# A nanobody interface on a RelE-family toxin

The starting design is a 113-residue nanobody (VHH) that lies across a largely helical face of a bacterial RelE-family toxin. A structure prediction model generated all the structures and binding outcomes described here; none was measured.

Target sequence: MRIKWLRQALLDLDEVESYIARDNPVAAIGVVTKIVKMVSVLEKQPGLGRPGRVPGSKELVIPDTPFIVPYRVKDGLVQVLRVYHTSRRWPDNI

Starting nanobody: EVQLVESGGGVVQPGGSLRLSCVASRITYKLKMVAWYRQTPGNQRDWLATILRSGISVYADSVKGRFTVSRDNAKNTVYLQMNSLRPEDTALYYCRDEEKDYWGQGTLVTVSS

Residues are numbered sequentially along each chain, without an antibody numbering scheme. The binder's M33 in CDR1, W47 in the framework, and T50 and V58 in CDR2 gather around target L10. The rest of the CDR2 contacts extend over target L13, D14, E17, S18, I29 and V32, while CDR3 meets target R7. Each candidate is made from and compared with the reference, the best design so far, initially the starting nanobody.

## The hydrophobic patches and CDR3

The first candidate, I56P, replaces a CDR2 isoleucine that rests against target I29 and V32. Predicted affinity decreases. Proline keeps only V32, and binder E98 loses its packing with target R7. The ring may fit this patch poorly or constrain the backbone.

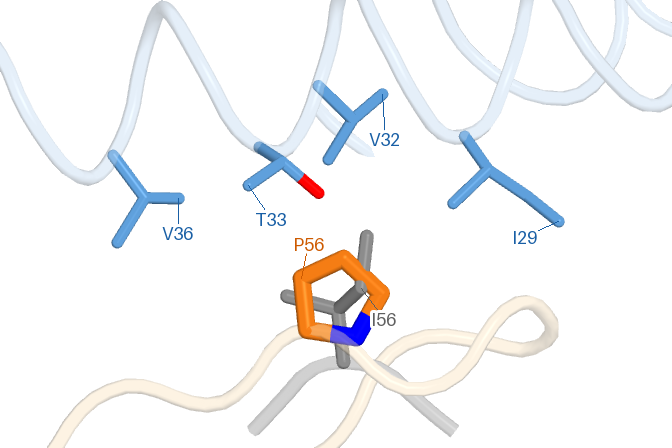
I56P beside target I29, V32, T33 and V36, with the old side chain gray, the new one orange and target residues blue. These views use one predicted model apiece and draw its polar contacts as dashes; the text goes by what most predictions agree on, which may be fewer bonds.

Next comes M33F+R96L+E99R+D101N. Binder M33 covers target L10, L11 and D14. In CDR3, R96 lies against target R7, D101 grazes it, and E99 sits near the like-charged target D14. Predicted affinity rises, and this candidate becomes the reference. F33 keeps methionine's partners, L96 leaves the target, and N101 still grazes R7. R99 forms a salt bridge with D14, lies against L11 and hydrogen-bonds to its backbone. Turning repulsion into attraction plausibly helps, but no single mutation can be credited.

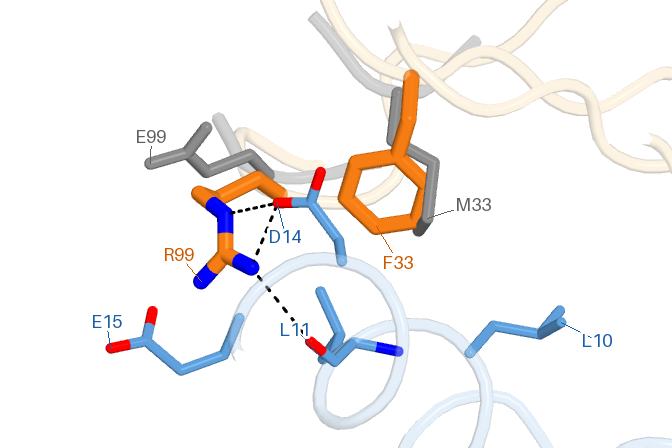
M33F and E99R with target L10, L11, D14 and E15.

T28S+K30R+F33M+R99E changes two CDR1 residues with no stable target contact, along with F33 and R99, which share target L11 and D14. Predicted affinity falls. M33 keeps the same partners, but S28, R30 and E99 do not engage the target, and binder S54 loses target I29. The missing salt bridge is a likely contributor, though it is not isolated.

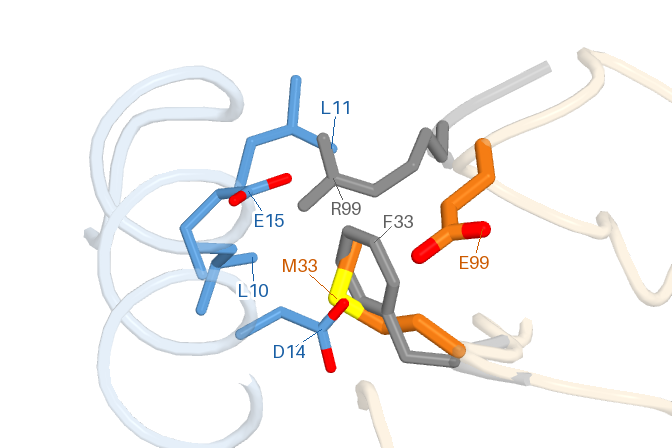
F33M and R99E near target L10, L11, D14 and E15.

## CDR2 along target D14 and E17

R53K replaces the CDR2 arginine that forms a salt bridge with target D14. Predicted affinity is essentially unchanged, and the reference stays. Lysine gives up the bridge and only brushes target E17. The bridge may be dispensable while a positive charge remains nearby and binder R99 also serves D14.

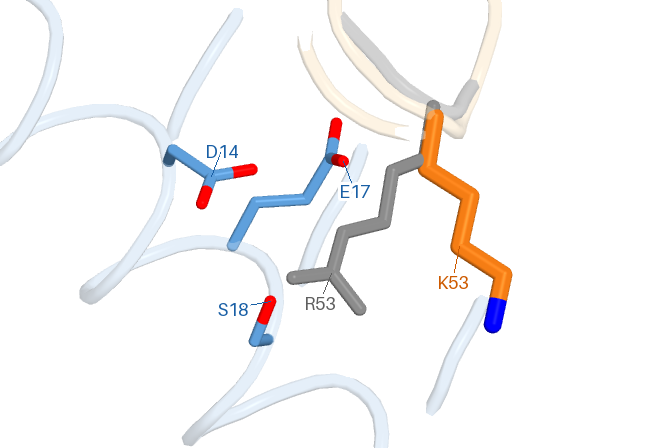
R53K with target D14, E17 and S18.

F33W+T50D+L52F+R53Y alters the binder's F33 over target L10, L11 and D14, T50 against L10, L52 along L13, D14 and E17, and R53 at D14. Predicted affinity falls sharply. The pose shifts: W33 extends to target R7, F52 trades E17 for L10, D50 scarcely reaches L10, and Y53 swaps the salt bridge for a backbone hydrogen bond with E17. Binder W47 loses target W5 and L10. Added bulk and a charge beside a hydrophobic leucine are both possible causes.

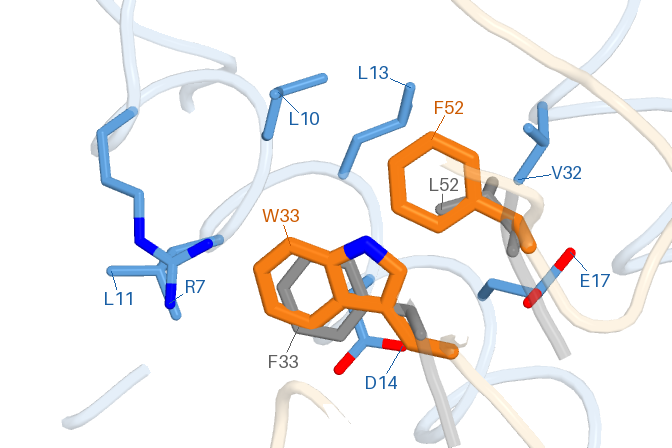
F33W and L52F among target R7, L10, L11, L13, D14, E17 and V32.

I56V shortens the side chain touching target I29 and V32. Predicted affinity holds about level, so the reference keeps isoleucine. Valine contacts only V32, suggesting that reaching I29 from this position is not essential.

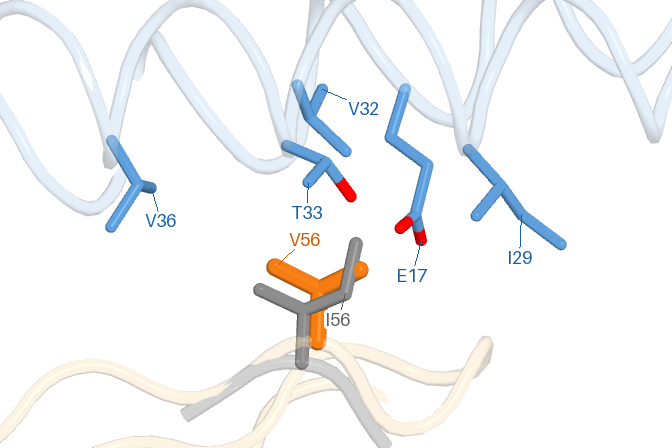
I56V with target I29, V32 and their neighbors.

L52I rearranges the leucine lying along target L13, D14 and E17. The result is a large decrease in predicted affinity. Isoleucine loses these partners and touches target V32 instead, while binder R99 loses its hydrogen bond to target L11. The two side chains are isomers, so shape is the likely issue: isoleucine branches closer to the backbone.

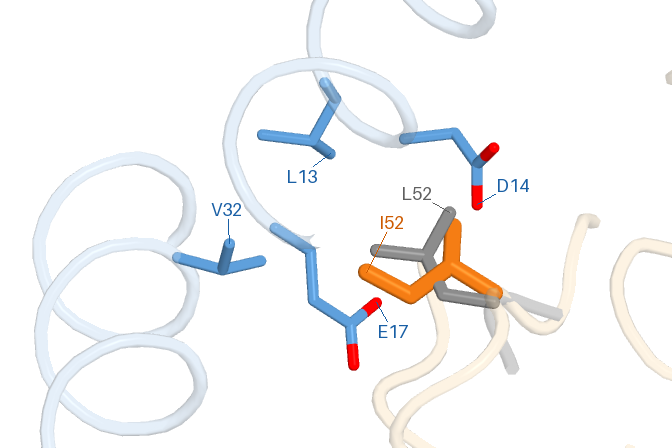
L52I beside target L13, D14, E17 and V32.

S54E replaces a CDR2 serine that hydrogen-bonds to target E17 and touches I29. Predicted affinity decreases steeply. The model cannot place this candidate reliably, so its contacts are unknown. A longer, negatively charged side chain could both crowd the site and repel E17.

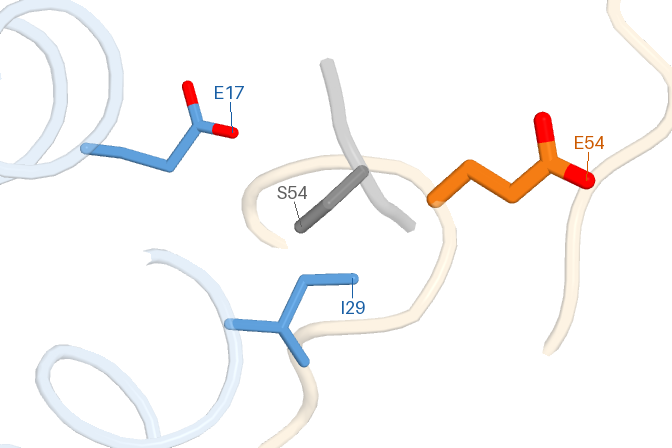
S54E with target E17 and I29.

## Around target L10, I29 and R7

F33L changes the aromatic residue over target L10, L11 and D14. Predicted affinity increases, making this the new reference. Leucine keeps the same partners; binder S54 gains a backbone hydrogen bond with target E17, although binder W47 loses target L10. The smaller side chain may let CDR2 settle more favorably.

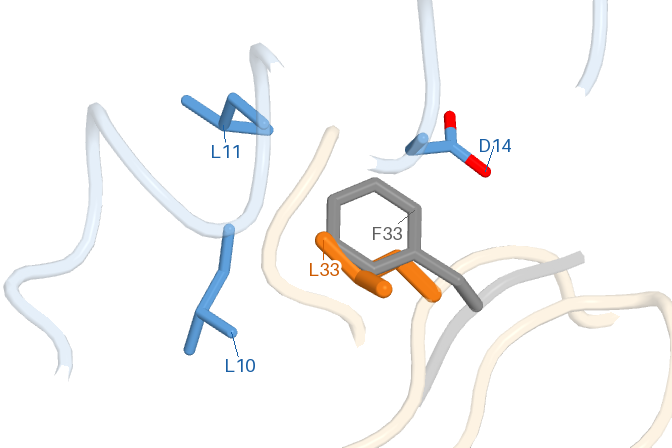
F33L against target L10, L11 and D14.

S54H acts on the serine that touches target I29 and now bonds to E17 through both backbone and side chain. Here predicted affinity falls. Histidine retains a hydrogen bond to E17 and lies against E17 and I29, but the backbone bond disappears. Together with the glutamate result, this suggests that the site suits a small residue.

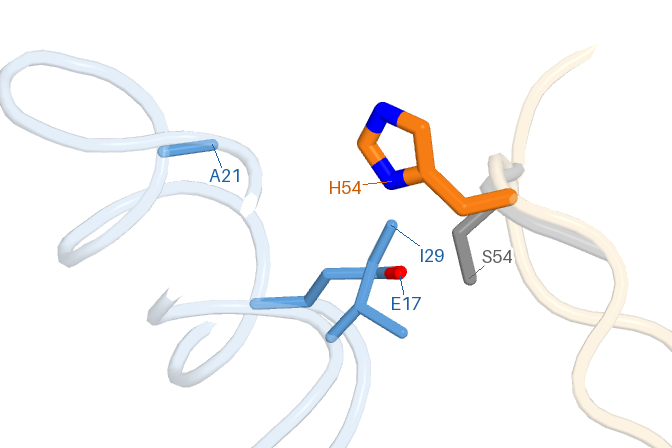
S54H near target E17, A21 and I29.

L96R restores the starting arginine in place of a leucine with no lasting target contact. Predicted affinity rises, and the mutation is carried into the reference. R96 lies against target R7 despite their like charges, and binder W47 and V58 regain target L10. This packing may outweigh the repulsion, perhaps helped by the nearby acidic binder E98. The earlier R96L may therefore have been a cost masked by its companion mutations.

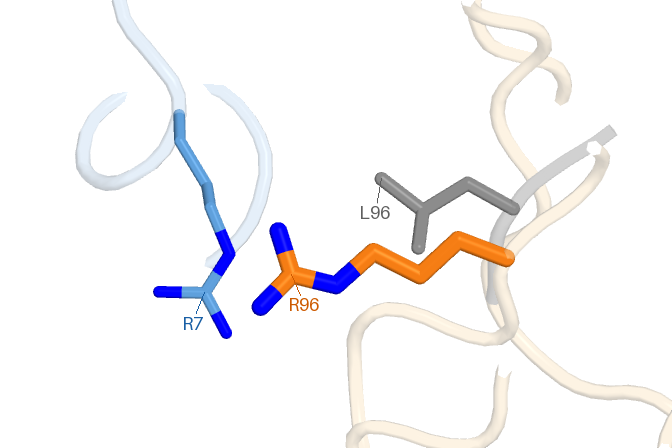
L96R beside target R7.

L52F, now on its own, replaces the leucine along target L13, D14 and E17. Predicted affinity decreases. Phenylalanine keeps L13 and D14 but loses E17. Binder S54 also loses its backbone bond with E17, and binder R99 its packing with target L11, suggesting that the ring unsettles its neighbors.

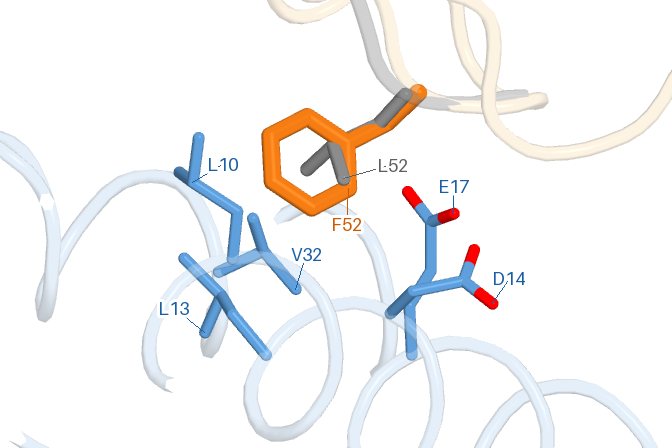
L52F with target L10, L13, D14, E17 and V32.

I56T puts a hydroxyl group in the side chain facing target I29 and V32. Predicted affinity falls. Threonine touches only V32, just as the similarly shaped valine did without penalty, so polarity against a hydrophobic patch is the probable cost.

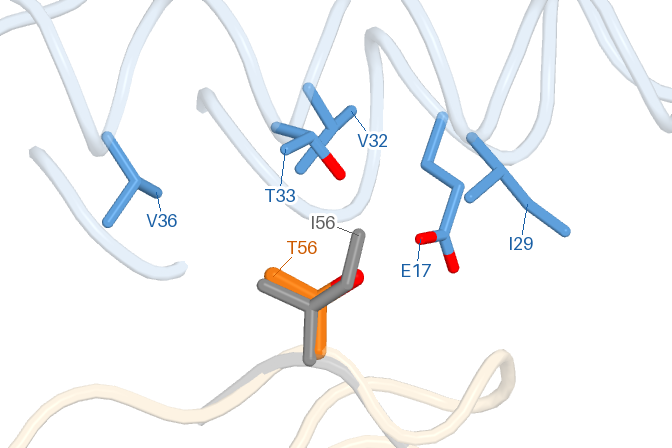
I56T with target I29, V32 and surrounding residues.

## CDR1 and CDR2 across the target helices

L33F returns phenylalanine to the position covering target L10, L11 and D14, this time with binder R96 present. Predicted affinity decreases. The direct partners are unchanged, but the binder loses the S54 backbone bond with target E17, V58 packing with L10 and E98 packing with R7. Leucine is thus favored over phenylalanine in both backgrounds, probably because it better accommodates the surrounding contacts.

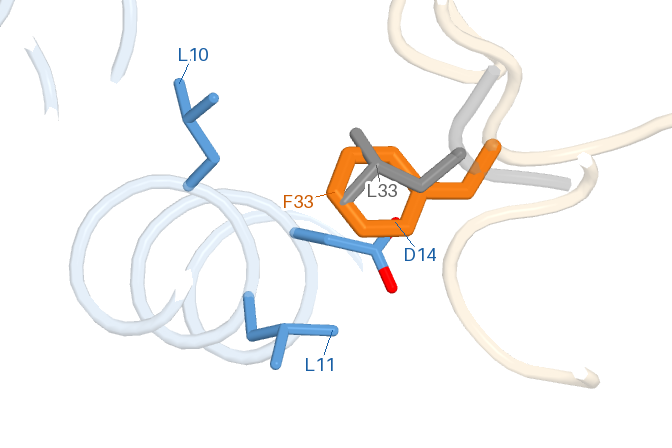
L33F over target L10, L11 and D14.

L52W+R53L+I56S+E98T replaces the binder's L52 along target L13, D14 and E17, R53 at D14, I56 against I29 and V32, and E98, which forms a salt bridge with R7. Predicted affinity falls by a wide margin. W52 spreads over target W5, L10, L13, D14 and V36, while binder W47, T50 and V58 all lose L10. S56 hydrogen-bonds to target T33. L53 and T98 make backbone hydrogen bonds but lose their predecessors' salt bridges, although binder K32 gains one with D14. The new contacts apparently fail to compensate for those lost, but the mutations cannot be judged separately.

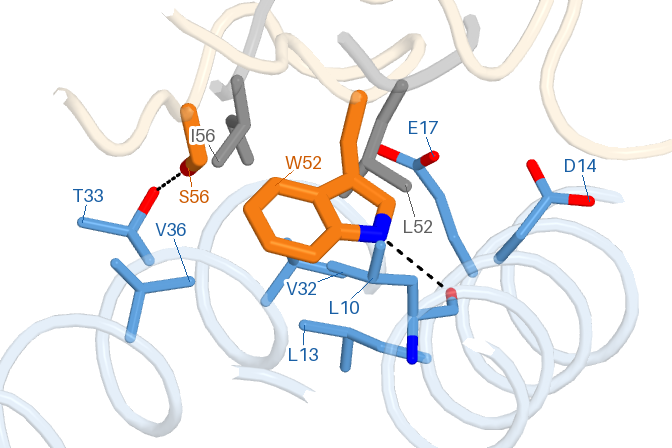
L52W and I56S among target L10, L13, D14, E17, V32, T33 and V36.

L33V+L52F+R53W+Y59L changes the binder's leucines over target L10, L11, L13, D14 and E17, its R53 salt bridge to D14, and Y59, which has no stable target contact. Predicted affinity decreases. V33 retains only D14, F52 exchanges E17 for L10, W53 merely skims E17, and L59 stays out of contact. L52F was unfavorable alone, and poorer coverage of the target leucines by V33 may also contribute.

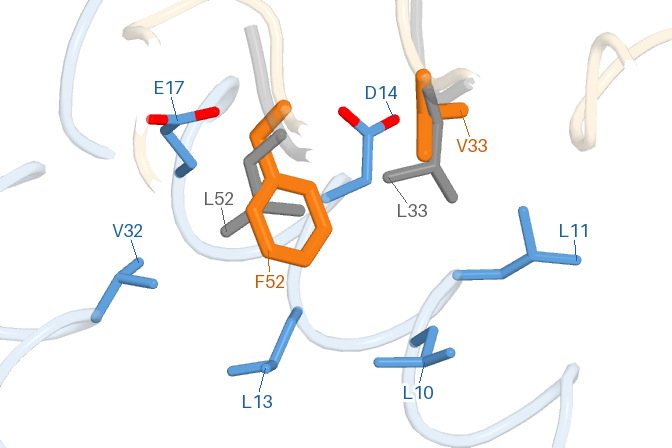
L33V and L52F with target L10, L11, L13, D14, E17 and V32.

I56L moves the branch point of the side chain touching target I29 and V32. Predicted affinity falls. Leucine keeps only V32, as valine did, so the contacts alone do not explain the difference. A nonpolar side chain branched at the beta carbon may fit best.

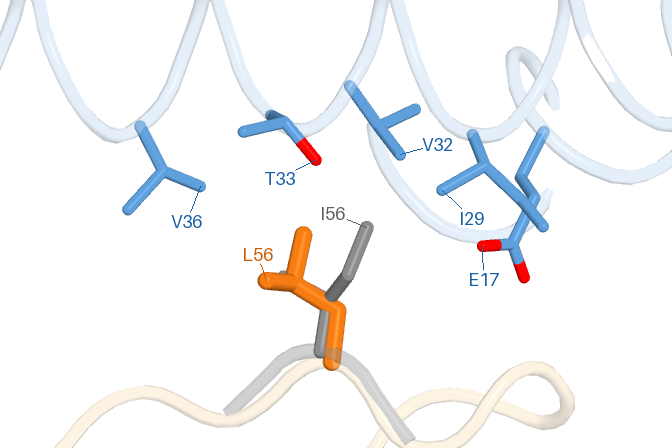
I56L near target I29, V32, T33 and V36.

## What this target wants from a binder

The best design is the reference established by L96R. It differs from the start by M33L+E99R+D101N, with a large increase in predicted affinity and a confidently modelled interface.

Final nanobody: EVQLVESGGGVVQPGGSLRLSCVASRITYKLKLVAWYRQTPGNQRDWLATILRSGISVYADSVKGRFTVSRDNAKNTVYLQMNSLRPEDTALYYCRDERKNYWGQGTLVTVSS

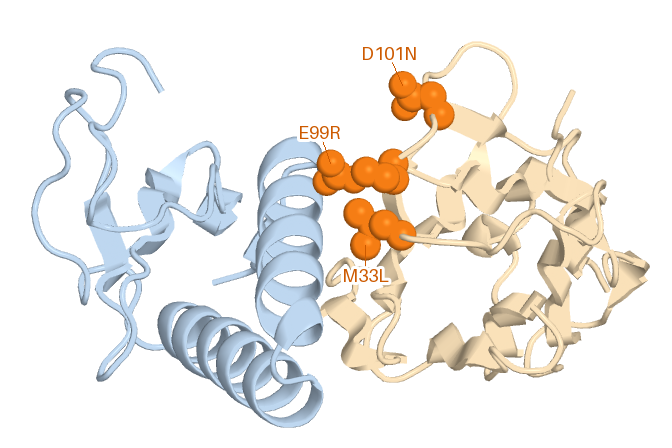
The final complex, with the target pale blue, the binder pale orange and side chains that differ from the start as orange spheres.

The predictions favor closely fitted, medium-sized hydrophobic residues: leucine at binder position 33 over target L10 and L11, leucine at 52 along target L13, D14 and E17, and isoleucine or valine at 56 against target V32. Binder W47, T50 and V58 complete the cover of target L10.

Around this core, they favor a small serine at binder position 54 for target E17, and arginine at 96 beside target R7, which binder E98 and N101 also engage. Arginine at 99 complements target D14, though it was never tested alone. Position 53 accepts arginine or lysine.

The predictions disfavor phenylalanine at binder positions 33 and 52, isoleucine at 52, glutamate or histidine at 54, and proline, threonine or leucine at 56. Every candidate that introduced tryptophan also lost predicted affinity, always alongside other mutations. On this surface, preserving the fit of neighboring residues appears to matter more than adding bulk.